# Editing a nanobody against ribosome maturation factor RimP

The starting design was a 125-residue nanobody, modelled with its CDR2 and CDR3 loops against the bacterial ribosome maturation factor RimP. The structures and binding outcomes described here are all predictions, with no experimental measurements behind them.

Target sequence: MNLRIQEIISDVEALAEPLLNFEGMRLIDVEYQRERKGWVLRLFIDKQGGVTLGDCAIISSQLGDLLDAKMAWEEPYHLEISSPGLDRPLTKPKHFIYFKGRPAIIKTNRLVEGKKYLKGVLAGFSEGVVTLLVDDQPVAIPYETIVKAHLDWGPP

Starting nanobody sequence: DVQLVESGGGLVQPGGSLRLSCAASGRIPSNVAVGWFRQAPGKAREFVVAIKGKRIISDAVSLEGRFTISRDNAKNTVYLQINSLRPEDTAVYYCASPRKSGSVDYYLAENYDYWGQGTLVTVSS

Folding the sequences together gives this model.
Amino acid sequence: MNLRIQEIISDVEALAEPLLNFEGMRLIDVEYQRERKGWVLRLFIDKQGGVTLGDCAIISSQLGDLLDAKMAWEEPYHLEISSPGLDRPLTKPKHFIYFKGRPAIIKTNRLVEGKKYLKGVLAGFSEGVVTLLVDDQPVAIPYETIVKAHLDWGPP
Amino acid sequence: DVQLVESGGGLVQPGGSLRLSCAASGRIPSNVAVGWFRQAPGKAREFVVAIKGKRIISDAVSLEGRFTISRDNAKNTVYLQINSLRPEDTAVYYCASPRKSGSVDYYLAENYDYWGQGTLVTVSS
Repeated sequence: MNLRIQEIISDVEALAEPLLNFEGMRLIDVEYQRERKGWVLRLFIDKQGGVTLGDCAIISSQLGDLLDAKMAWEEPYHLEISSPGLDRPLTKPKHFIYFKGRPAIIKTNRLVEGKKYLKGVLAGFSEGVVTLLVDDQPVAIPYETIVKAHLDWGPP
Repeated sequence: DVQLVESGGGLVQPGGSLRLSCAASGRIPSNVAVGWFRQAPGKAREFVVAIKGKRIISDAVSLEGRFTISRDNAKNTVYLQINSLRPEDTAVYYCASPRKSGSVDYYLAENYDYWGQGTLVTVSS
């Protein structure tokens, strides 16, 4: 684990959360990592009713200027604001925890209860297993079998 | 009063690379943004990428990381490295900078005060 990366993430979380909360949004996750295009600082946000492109643009500008003022960056970086909605997959264990109670669609690489596409309500994540309520019955889906997952934006 | 001059455009084959330069006649503080825009024939000018301090501001989804901006403060120059060029990248490329270091919507051309004359990039089909 890189303690410097974790310190940067922690500092970004502390600065970003009050700004997001003021705008009626919730901070889901912060990533800071080296990608092909360079260092990327990526924030995942959520808003009741869904996050729009306009929301992302406003937060990107306001947060970017706050980070410019409050942090001493050593490397050039990209700031990305994202939402794990219908156009964003659920890829980390913390996403399945955060969205407990929300409808989701999960595709697996092996049959789970006789299916490779499961639609239901997220009921949690524990010990490498996602629990999905399919017709109010719990289905245990091993995380390692998940190929693709996303929120189901049908009925909220 | 700042003058911006782009260079490095030209004719290139698909898959090739070009490095565009934006030289400033006056000093542009590192905390003042410098952005690149492009305008293809018959289309509106569109934002490509900008840099302000260490923060890179991009519309990264549509460009797939093929555009890399950098700044050399000693030379008072900003560069745009364009890799894996495609015919769709054919355009006049402009560099631009706002007058002040304040917060603006960096994606909007109307928020930039100083503009270069442009440099033509042509990618053969």

Residues are numbered sequentially along each chain, not by an antibody scheme.

CDR2 supplied most of the starting interface. The binder's Lys52 formed a salt bridge with Asp65 on a RimP helix, while its Arg55 paired with Asp65 and Asp68 and lay against the target's Gly64, Tyr77 and Leu79. Binder Lys54 ran along RimP's Trp73, Glu75, Pro76 and Tyr77 and hydrogen-bonded to the backbone of Glu74. Binder Ile56 rested on Tyr77 and His78 in a target strand, and both Lys54 and Ile56 made main-chain hydrogen bonds with Tyr77. From CDR3, Ser103 hydrogen-bonded to RimP's Asp65, and the backbone of Val104 to its Ser61.

Each candidate was made from the best design so far, the incumbent, and compared with it. All edits were to the binder.

## Arg55→Ser and Ile56→Val

The first candidate, carrying Arg55→Ser and Ile56→Val, was a regression from the starting design in predicted binding. It could not be placed reliably on RimP, so its new contacts were unknown. Serine lacks the charge and reach that let arginine pair with the target's Asp65 and Asp68, and valine offers less surface than isoleucine. Either loss could have contributed.

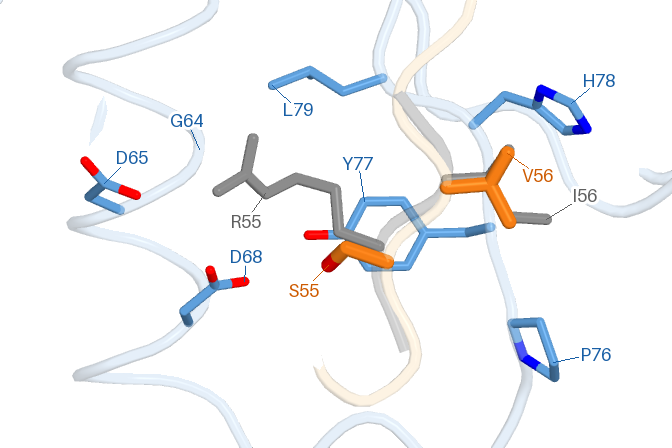
Arg55→Ser and Ile56→Val laid onto the earlier pose near RimP's Asp65, Asp68, Tyr77 and His78, with old side chains gray, new ones orange and target residues blue. The close-ups each come from a single predicted structure, whose polar contacts are dashed; the text goes by what most predictions agree on, which may be fewer bonds.

## Ile56→Val

Ile56→Val alone weakened predicted binding. Isoleucine had rested against the target's Tyr77 and His78, whereas the valine candidate had no dependable pose. Valine keeps the β-branch but is a carbon shorter, which suggested that the full reach of isoleucine mattered. The starting design remained the incumbent.

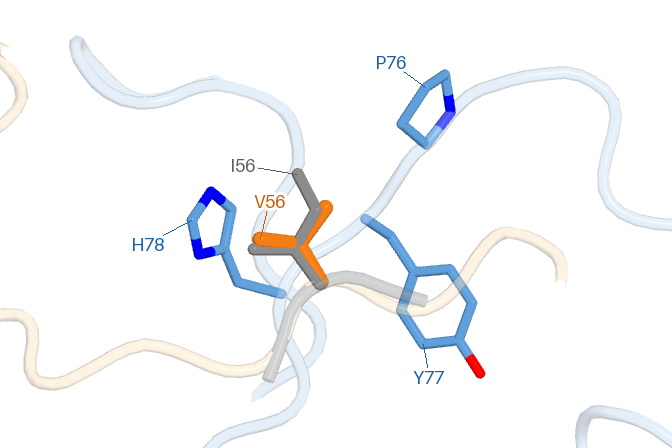
Ile56→Val beside RimP's Pro76, Tyr77 and His78.

## Gly53→Ser

Gly53→Ser was predicted to be beneficial for binding relative to the incumbent. This CDR2 glycine had made no lasting contact, and serine just grazed the target's Asp68. That touch may have helped, or serine may have steadied the loop, since it allows fewer backbone conformations than glycine. The edit was carried forward.

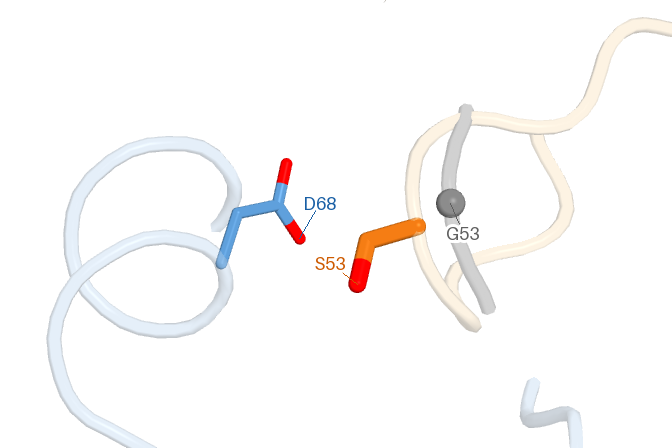
Gly53→Ser beside RimP's Asp68.

## Arg55→Leu and Tyr106→Phe

Given Arg55→Leu and Tyr106→Phe, the nanobody was expected to bind far worse, and no trustworthy pose emerged. In the incumbent, Arg55 hydrogen-bonded to the backbone of RimP's Gly64 as well as pairing with Asp65 and Asp68. A leucine side chain can do neither. Binder Tyr106, in CDR3, had only brushed Asp65, so losing arginine seemed the likelier cause, although the edits were not separated. Both were discarded.

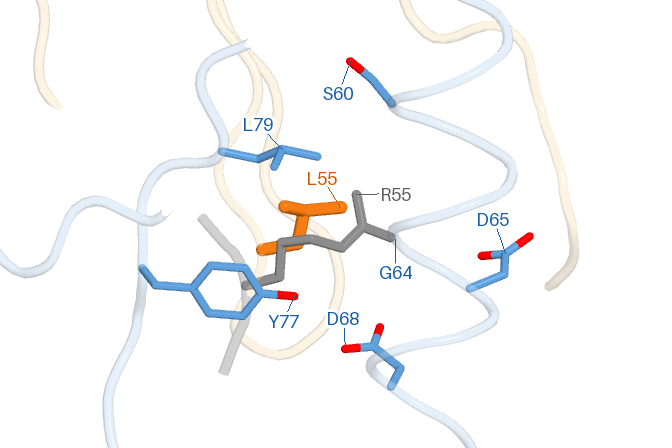
Arg55→Leu among RimP's Gly64, Asp65, Asp68, Tyr77 and Leu79.

## Arg55→Gly and Gly102→Asp

Arg55→Gly with Gly102→Asp was a large regression in modelled binding, and the incumbent stood. The candidate's position on RimP was uncertain. Glycine removed the whole side chain that had supplied salt bridges and packing at position 55. Aspartate, replacing a CDR3 glycine with no stable contact, added negative charge to a binder facing an acidic site and may have compounded the loss.

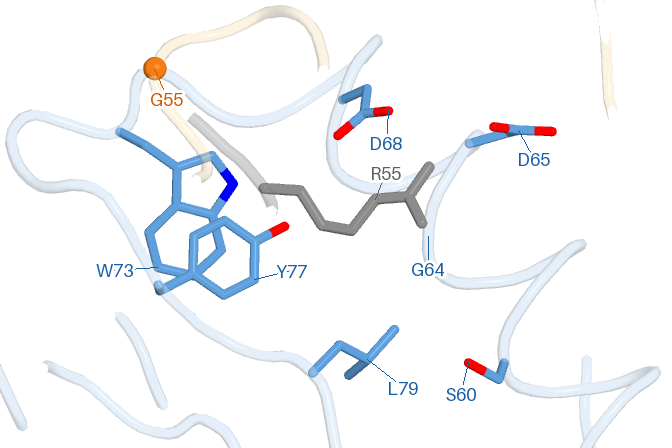
Arg55→Gly laid onto the earlier pose, with RimP's Gly64, Asp65, Asp68, Tyr77 and Leu79.

## Ile56→Gln and Tyr106→Leu

Ile56→Gln with Tyr106→Leu greatly weakened predicted binding and was not kept. In the incumbent, Ile56 lay against the target's Pro76 and His78, and Tyr106 skimmed its Asp65. Polar, flexible glutamine may have suited those rings poorly, but with paired edits and no reliable pose, the cause stayed open.

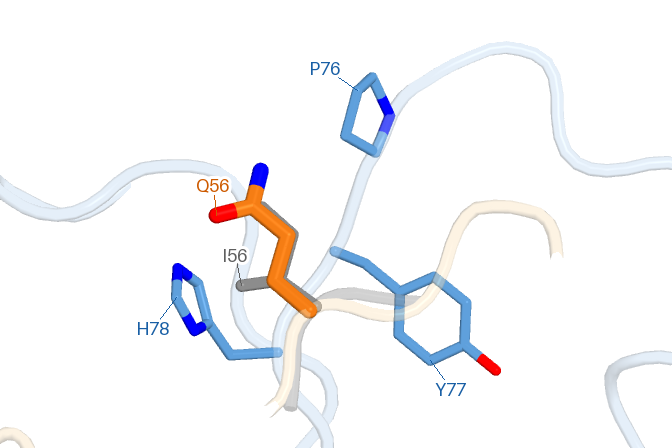
Ile56→Gln next to RimP's Pro76, Tyr77 and His78.

## Lys52→His and Ser53→His

Together, Lys52→His and Ser53→His were predicted to be detrimental to binding. Lys52 had formed salt bridges with the target's Asp65 and Asp68, with Ser53 just reaching Asp68, whereas the histidines could not be placed with confidence. Histidine is shorter than lysine and mostly uncharged at neutral pH, so it probably made a poorer partner for these acids. The incumbent was retained.

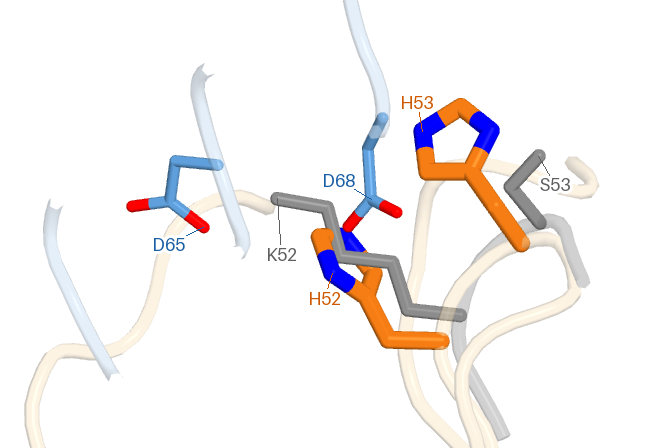
Lys52→His and Ser53→His near RimP's Asp65 and Asp68.

## Arg55→His

With Arg55→His alone, the nanobody was expected to bind worse, and the edit was dropped. No dependable pose showed what histidine did, but this candidate isolated position 55. A polar ring apparently could not replace a long, positive side chain that both lay against RimP's Tyr77 and Leu79 and reached its aspartates.

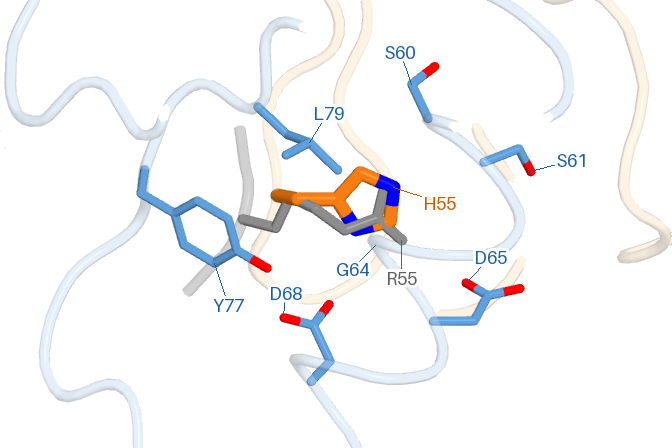
Arg55→His among RimP's Gly64, Asp65, Asp68, Tyr77 and Leu79.

## Ile56→Phe

Ile56→Phe was a large regression from the incumbent in predicted binding and was set aside. Isoleucine had fitted against the target's Pro76 and His78 while its backbone bonded to Tyr77; the new candidate found no convincing placement. Since both smaller valine and larger phenylalanine had lost ground, shape seemed to matter here beyond hydrophobicity.

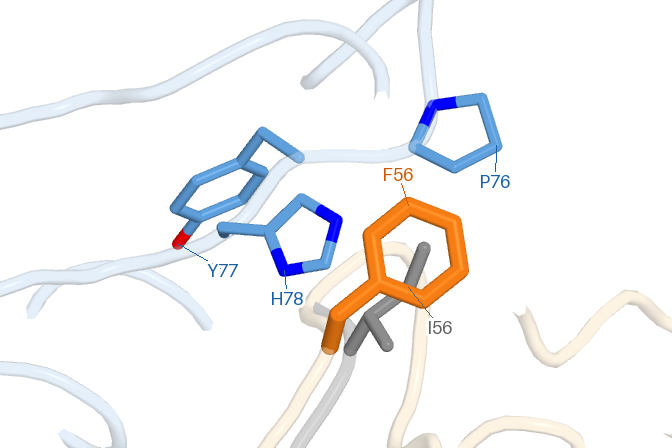
Ile56→Phe beside RimP's Pro76, Tyr77 and His78.

## Lys52→Tyr

Lys52→Tyr sharply weakened modelled binding, leaving the incumbent in place. Tyrosine can donate a hydrogen bond but cannot reproduce lysine's salt bridges with the target's Asp65 and Asp68. Although the new contacts were unresolved, the result agreed with the histidine candidate in suggesting a need for positive charge at position 52.

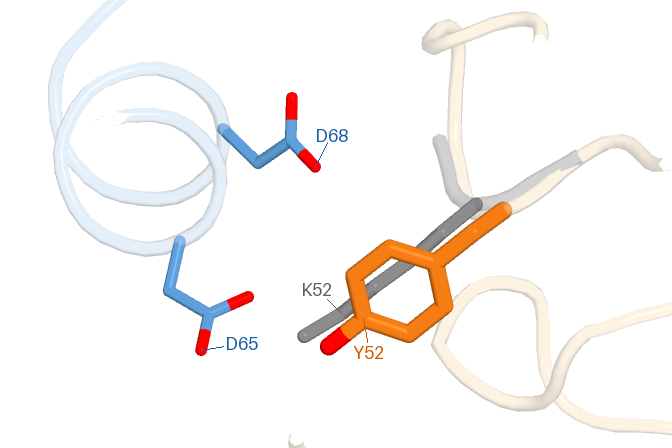
Lys52→Tyr near RimP's Asp65 and Asp68.

## Lys54→Ser and Ile56→Leu

Lys54→Ser with Ile56→Leu was predicted to be strongly detrimental to binding, and the pose was again uncertain. Serine was probably too short to cover the target loop from Trp73 to Pro76 as lysine had. Leucine matches isoleucine in size but branches farther out, which may have altered the fit against RimP's Pro76 and His78. Neither edit could be blamed alone, and neither was kept.

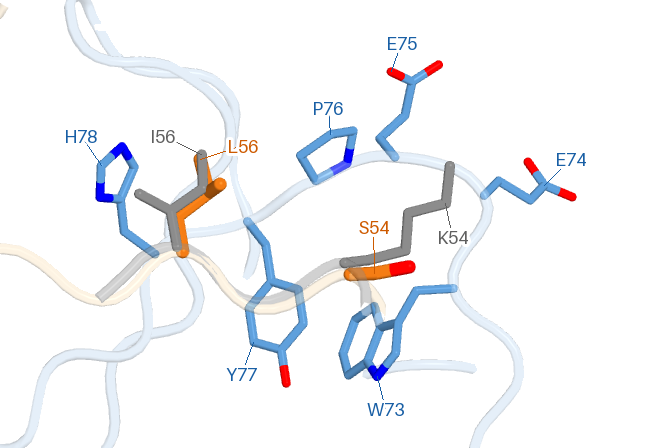
Lys54→Ser and Ile56→Leu along RimP's Trp73 to His78.

## Gly102→Asn and Ser103→Ala

Given Gly102→Asn and Ser103→Ala in CDR3, the nanobody was expected to bind worse, so the incumbent stayed. Position 102 made no lasting contact before or after. Ser103 had hydrogen-bonded to the target's Asp65, and alanine, lacking a hydroxyl, lost that contact. This was a plausible cause, though asparagine might also have disturbed the loop.

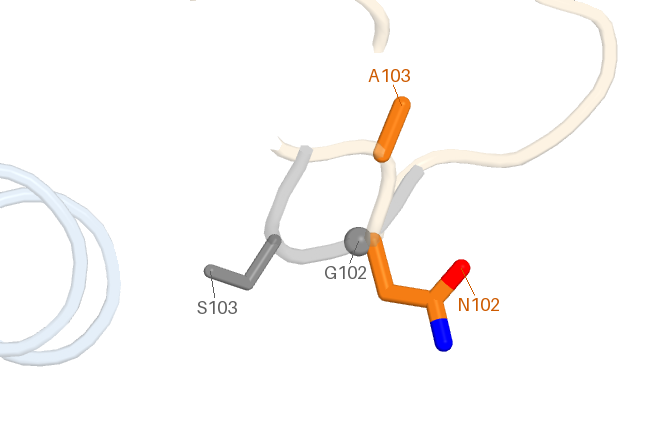
Gly102→Asn and Ser103→Ala, with the old binder laid onto the new pose and no target residue close enough to draw.

## Lys54→Tyr and Ser103→Thr

Lys54→Tyr with Ser103→Thr was an improvement on the incumbent in predicted binding. Tyrosine kept the main-chain bond to RimP's Tyr77 and lay along the whole stretch from Trp73 to Tyr77, packing against Glu74 where lysine had made a hydrogen bond. Threonine lost serine's bond to the target's Asp65 and made no stable contact. The broad aromatic ring was therefore the more visible explanation, though its contribution was not isolated. Both edits were carried forward.

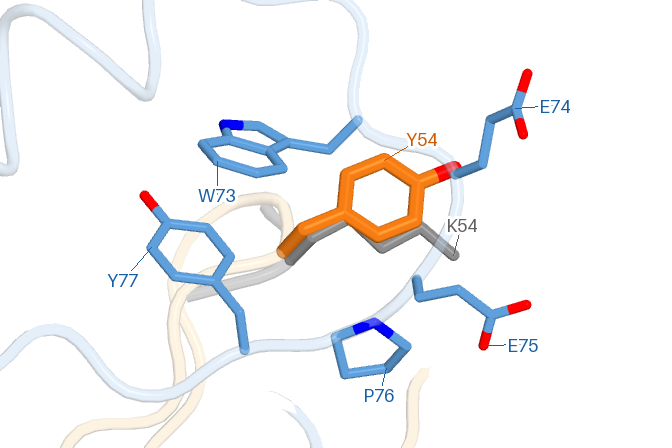
Lys54→Tyr against RimP's Trp73, Glu74, Glu75, Pro76 and Tyr77.

## Pro98→Thr and Lys100→Glu

Pro98→Thr with Lys100→Glu improved predicted binding. Neither CDR3 position held a contact with RimP before or after. Farther along the loop, however, Thr103 now settled against the target's Ser61 and Asp65, and Tyr106 gained a hydrogen bond to Asp65. The pair may have acted indirectly, letting CDR3 sit better on the helix. This candidate became the incumbent.

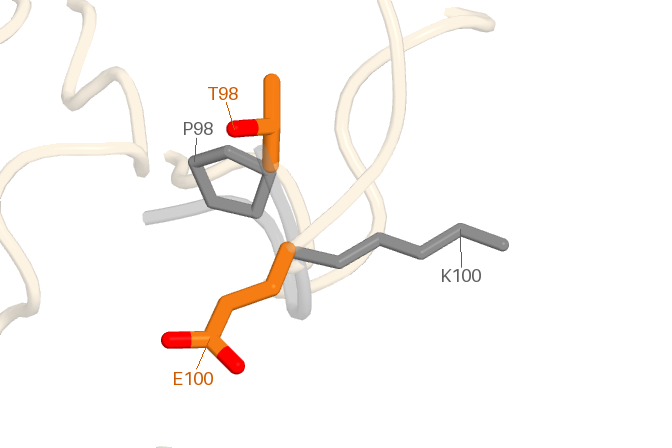
Pro98→Thr and Lys100→Glu, with no target residue near enough to show.

## Tyr54→Ser and Tyr106→Leu

Tyr54→Ser with Tyr106→Leu was predicted to be highly detrimental to binding. Serine kept the main-chain bond and contact with RimP's Trp73 and Tyr77 but gave up Glu74, Glu75 and Pro76. Leucine lost tyrosine's hydrogen bond and packing with the target's Asp65. Elsewhere, binder Lys52 lost its salt bridge to Asp68, and a new hydrogen bond from binder Ser58 to target His78 evidently did not compensate. Either edit could have been costly, and both tyrosines stayed.

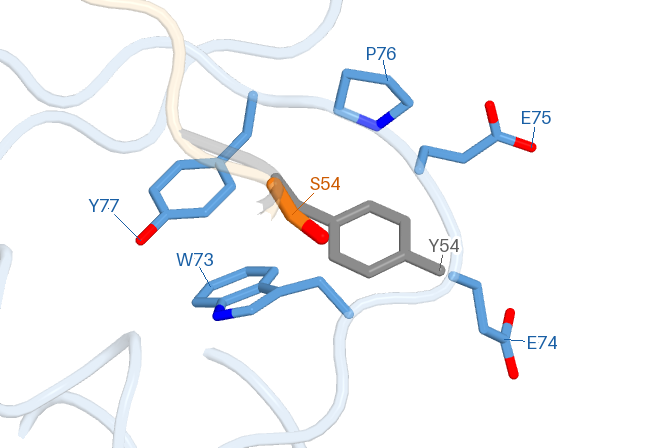
Tyr54→Ser along RimP's Trp73 to Tyr77.

## Tyr107→Arg

Given Tyr107→Arg, the nanobody was expected to bind better. Neither residue at this CDR3 position made a persistent contact with RimP, so the contacts did not explain the gain. Longer-range attraction to the acidic site was one possibility. The edit joined the incumbent.

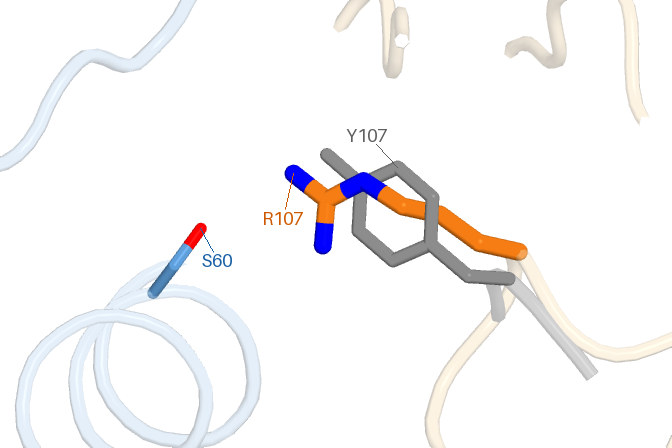
Tyr107→Arg with RimP's Ser60.

## Arg55→Phe

Arg55→Phe was a regression in computed binding. The ring lay against the target's Gly64, Asp65, Asp68 and Tyr77, but arginine's salt bridges, its hydrogen bond to Gly64 and its contact with Leu79 were gone. Binder Lys52 also lost its pairing with Asp68.

Other contacts appeared: binder Ser53 hydrogen-bonded to RimP's Asp68, Ile56 made a main-chain bond with its Leu79, and Ile57 met its Ser60. These apparently could not make up for the lost charge pairing, and arginine was retained.

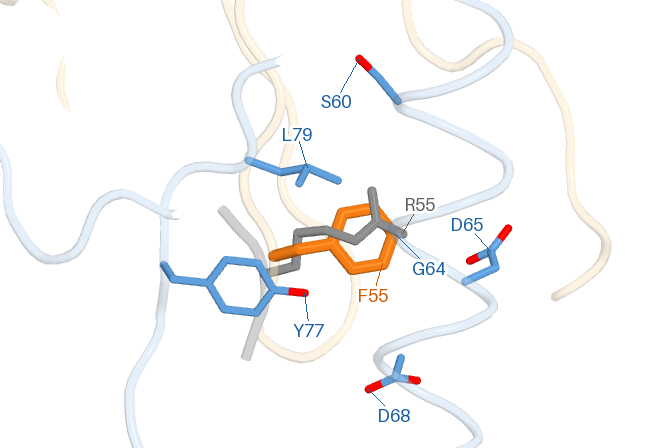
Arg55→Phe among RimP's Ser60, Gly64, Asp65, Asp68, Tyr77 and Leu79.

## Tyr54→Lys and Thr103→Ser

Tyr54→Lys with Thr103→Ser, which restored the starting residues at these positions, weakened predicted binding. Lysine regained its hydrogen bond to the backbone of RimP's Glu74 but no longer packed against that residue. Serine kept the bond to the target's Asp65 while losing threonine's packing with Ser61, Gln62 and Asp65. The extra surface of tyrosine and threonine thus seemed useful, at least as a pair, and the incumbent stood.

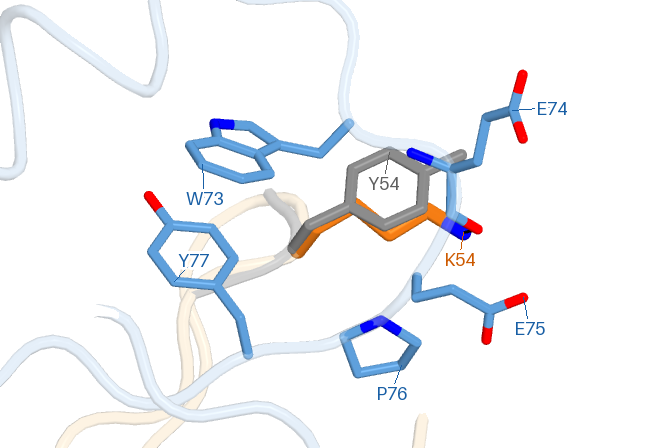
Tyr54→Lys beside RimP's Trp73, Glu74, Glu75, Pro76 and Tyr77.

## The design with Gly53→Ser, Lys54→Tyr, Pro98→Thr, Lys100→Glu, Ser103→Thr and Tyr107→Arg

The best design overall carried these six edits. It was predicted to bind far better than the starting nanobody, although confidence in its modelled interface was only moderate.

Final nanobody sequence: DVQLVESGGGLVQPGGSLRLSCAASGRIPSNVAVGWFRQAPGKAREFVVAIKSYRIISDAVSLEGRFTISRDNAKNTVYLQINSLRPEDTAVYYCASTRESGTVDYRLAENYDYWGQGTLVTVSS

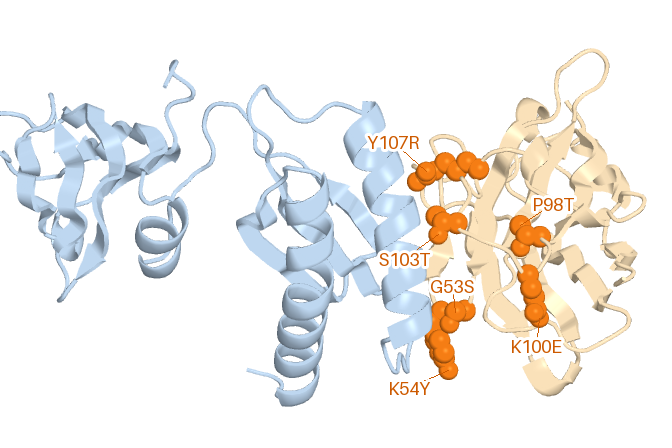
The whole final complex, with RimP pale blue, the nanobody pale orange and the side chains that differ from the start as orange spheres.

The predictions favored long, positive side chains facing RimP's Asp65 and Asp68, namely lysine at binder position 52 and arginine at 55, with a small serine at 53. Against the neighboring target loop and strand, they favored the broad ring of tyrosine at 54 and the particular shape of isoleucine at 56, each with its backbone bonded to Tyr77. In CDR3, the hydroxyl-bearing Thr103 and Tyr106 both packed and hydrogen-bonded at the target's Asp65. The preferences at 54, 103 and 106 rested on paired edits only. Thr98 with Glu100, and separately Arg107, were favored without steady contacts of their own.

The predictions went against removing the charge at 52 or 55, replacing isoleucine at 56 even with another hydrophobic residue, and combinations that shrank 54 to serine or removed the hydroxyl at 103 or 106. They favored a binder that paired charges with the acidic helix while fitting closely along the loop and strand beside it.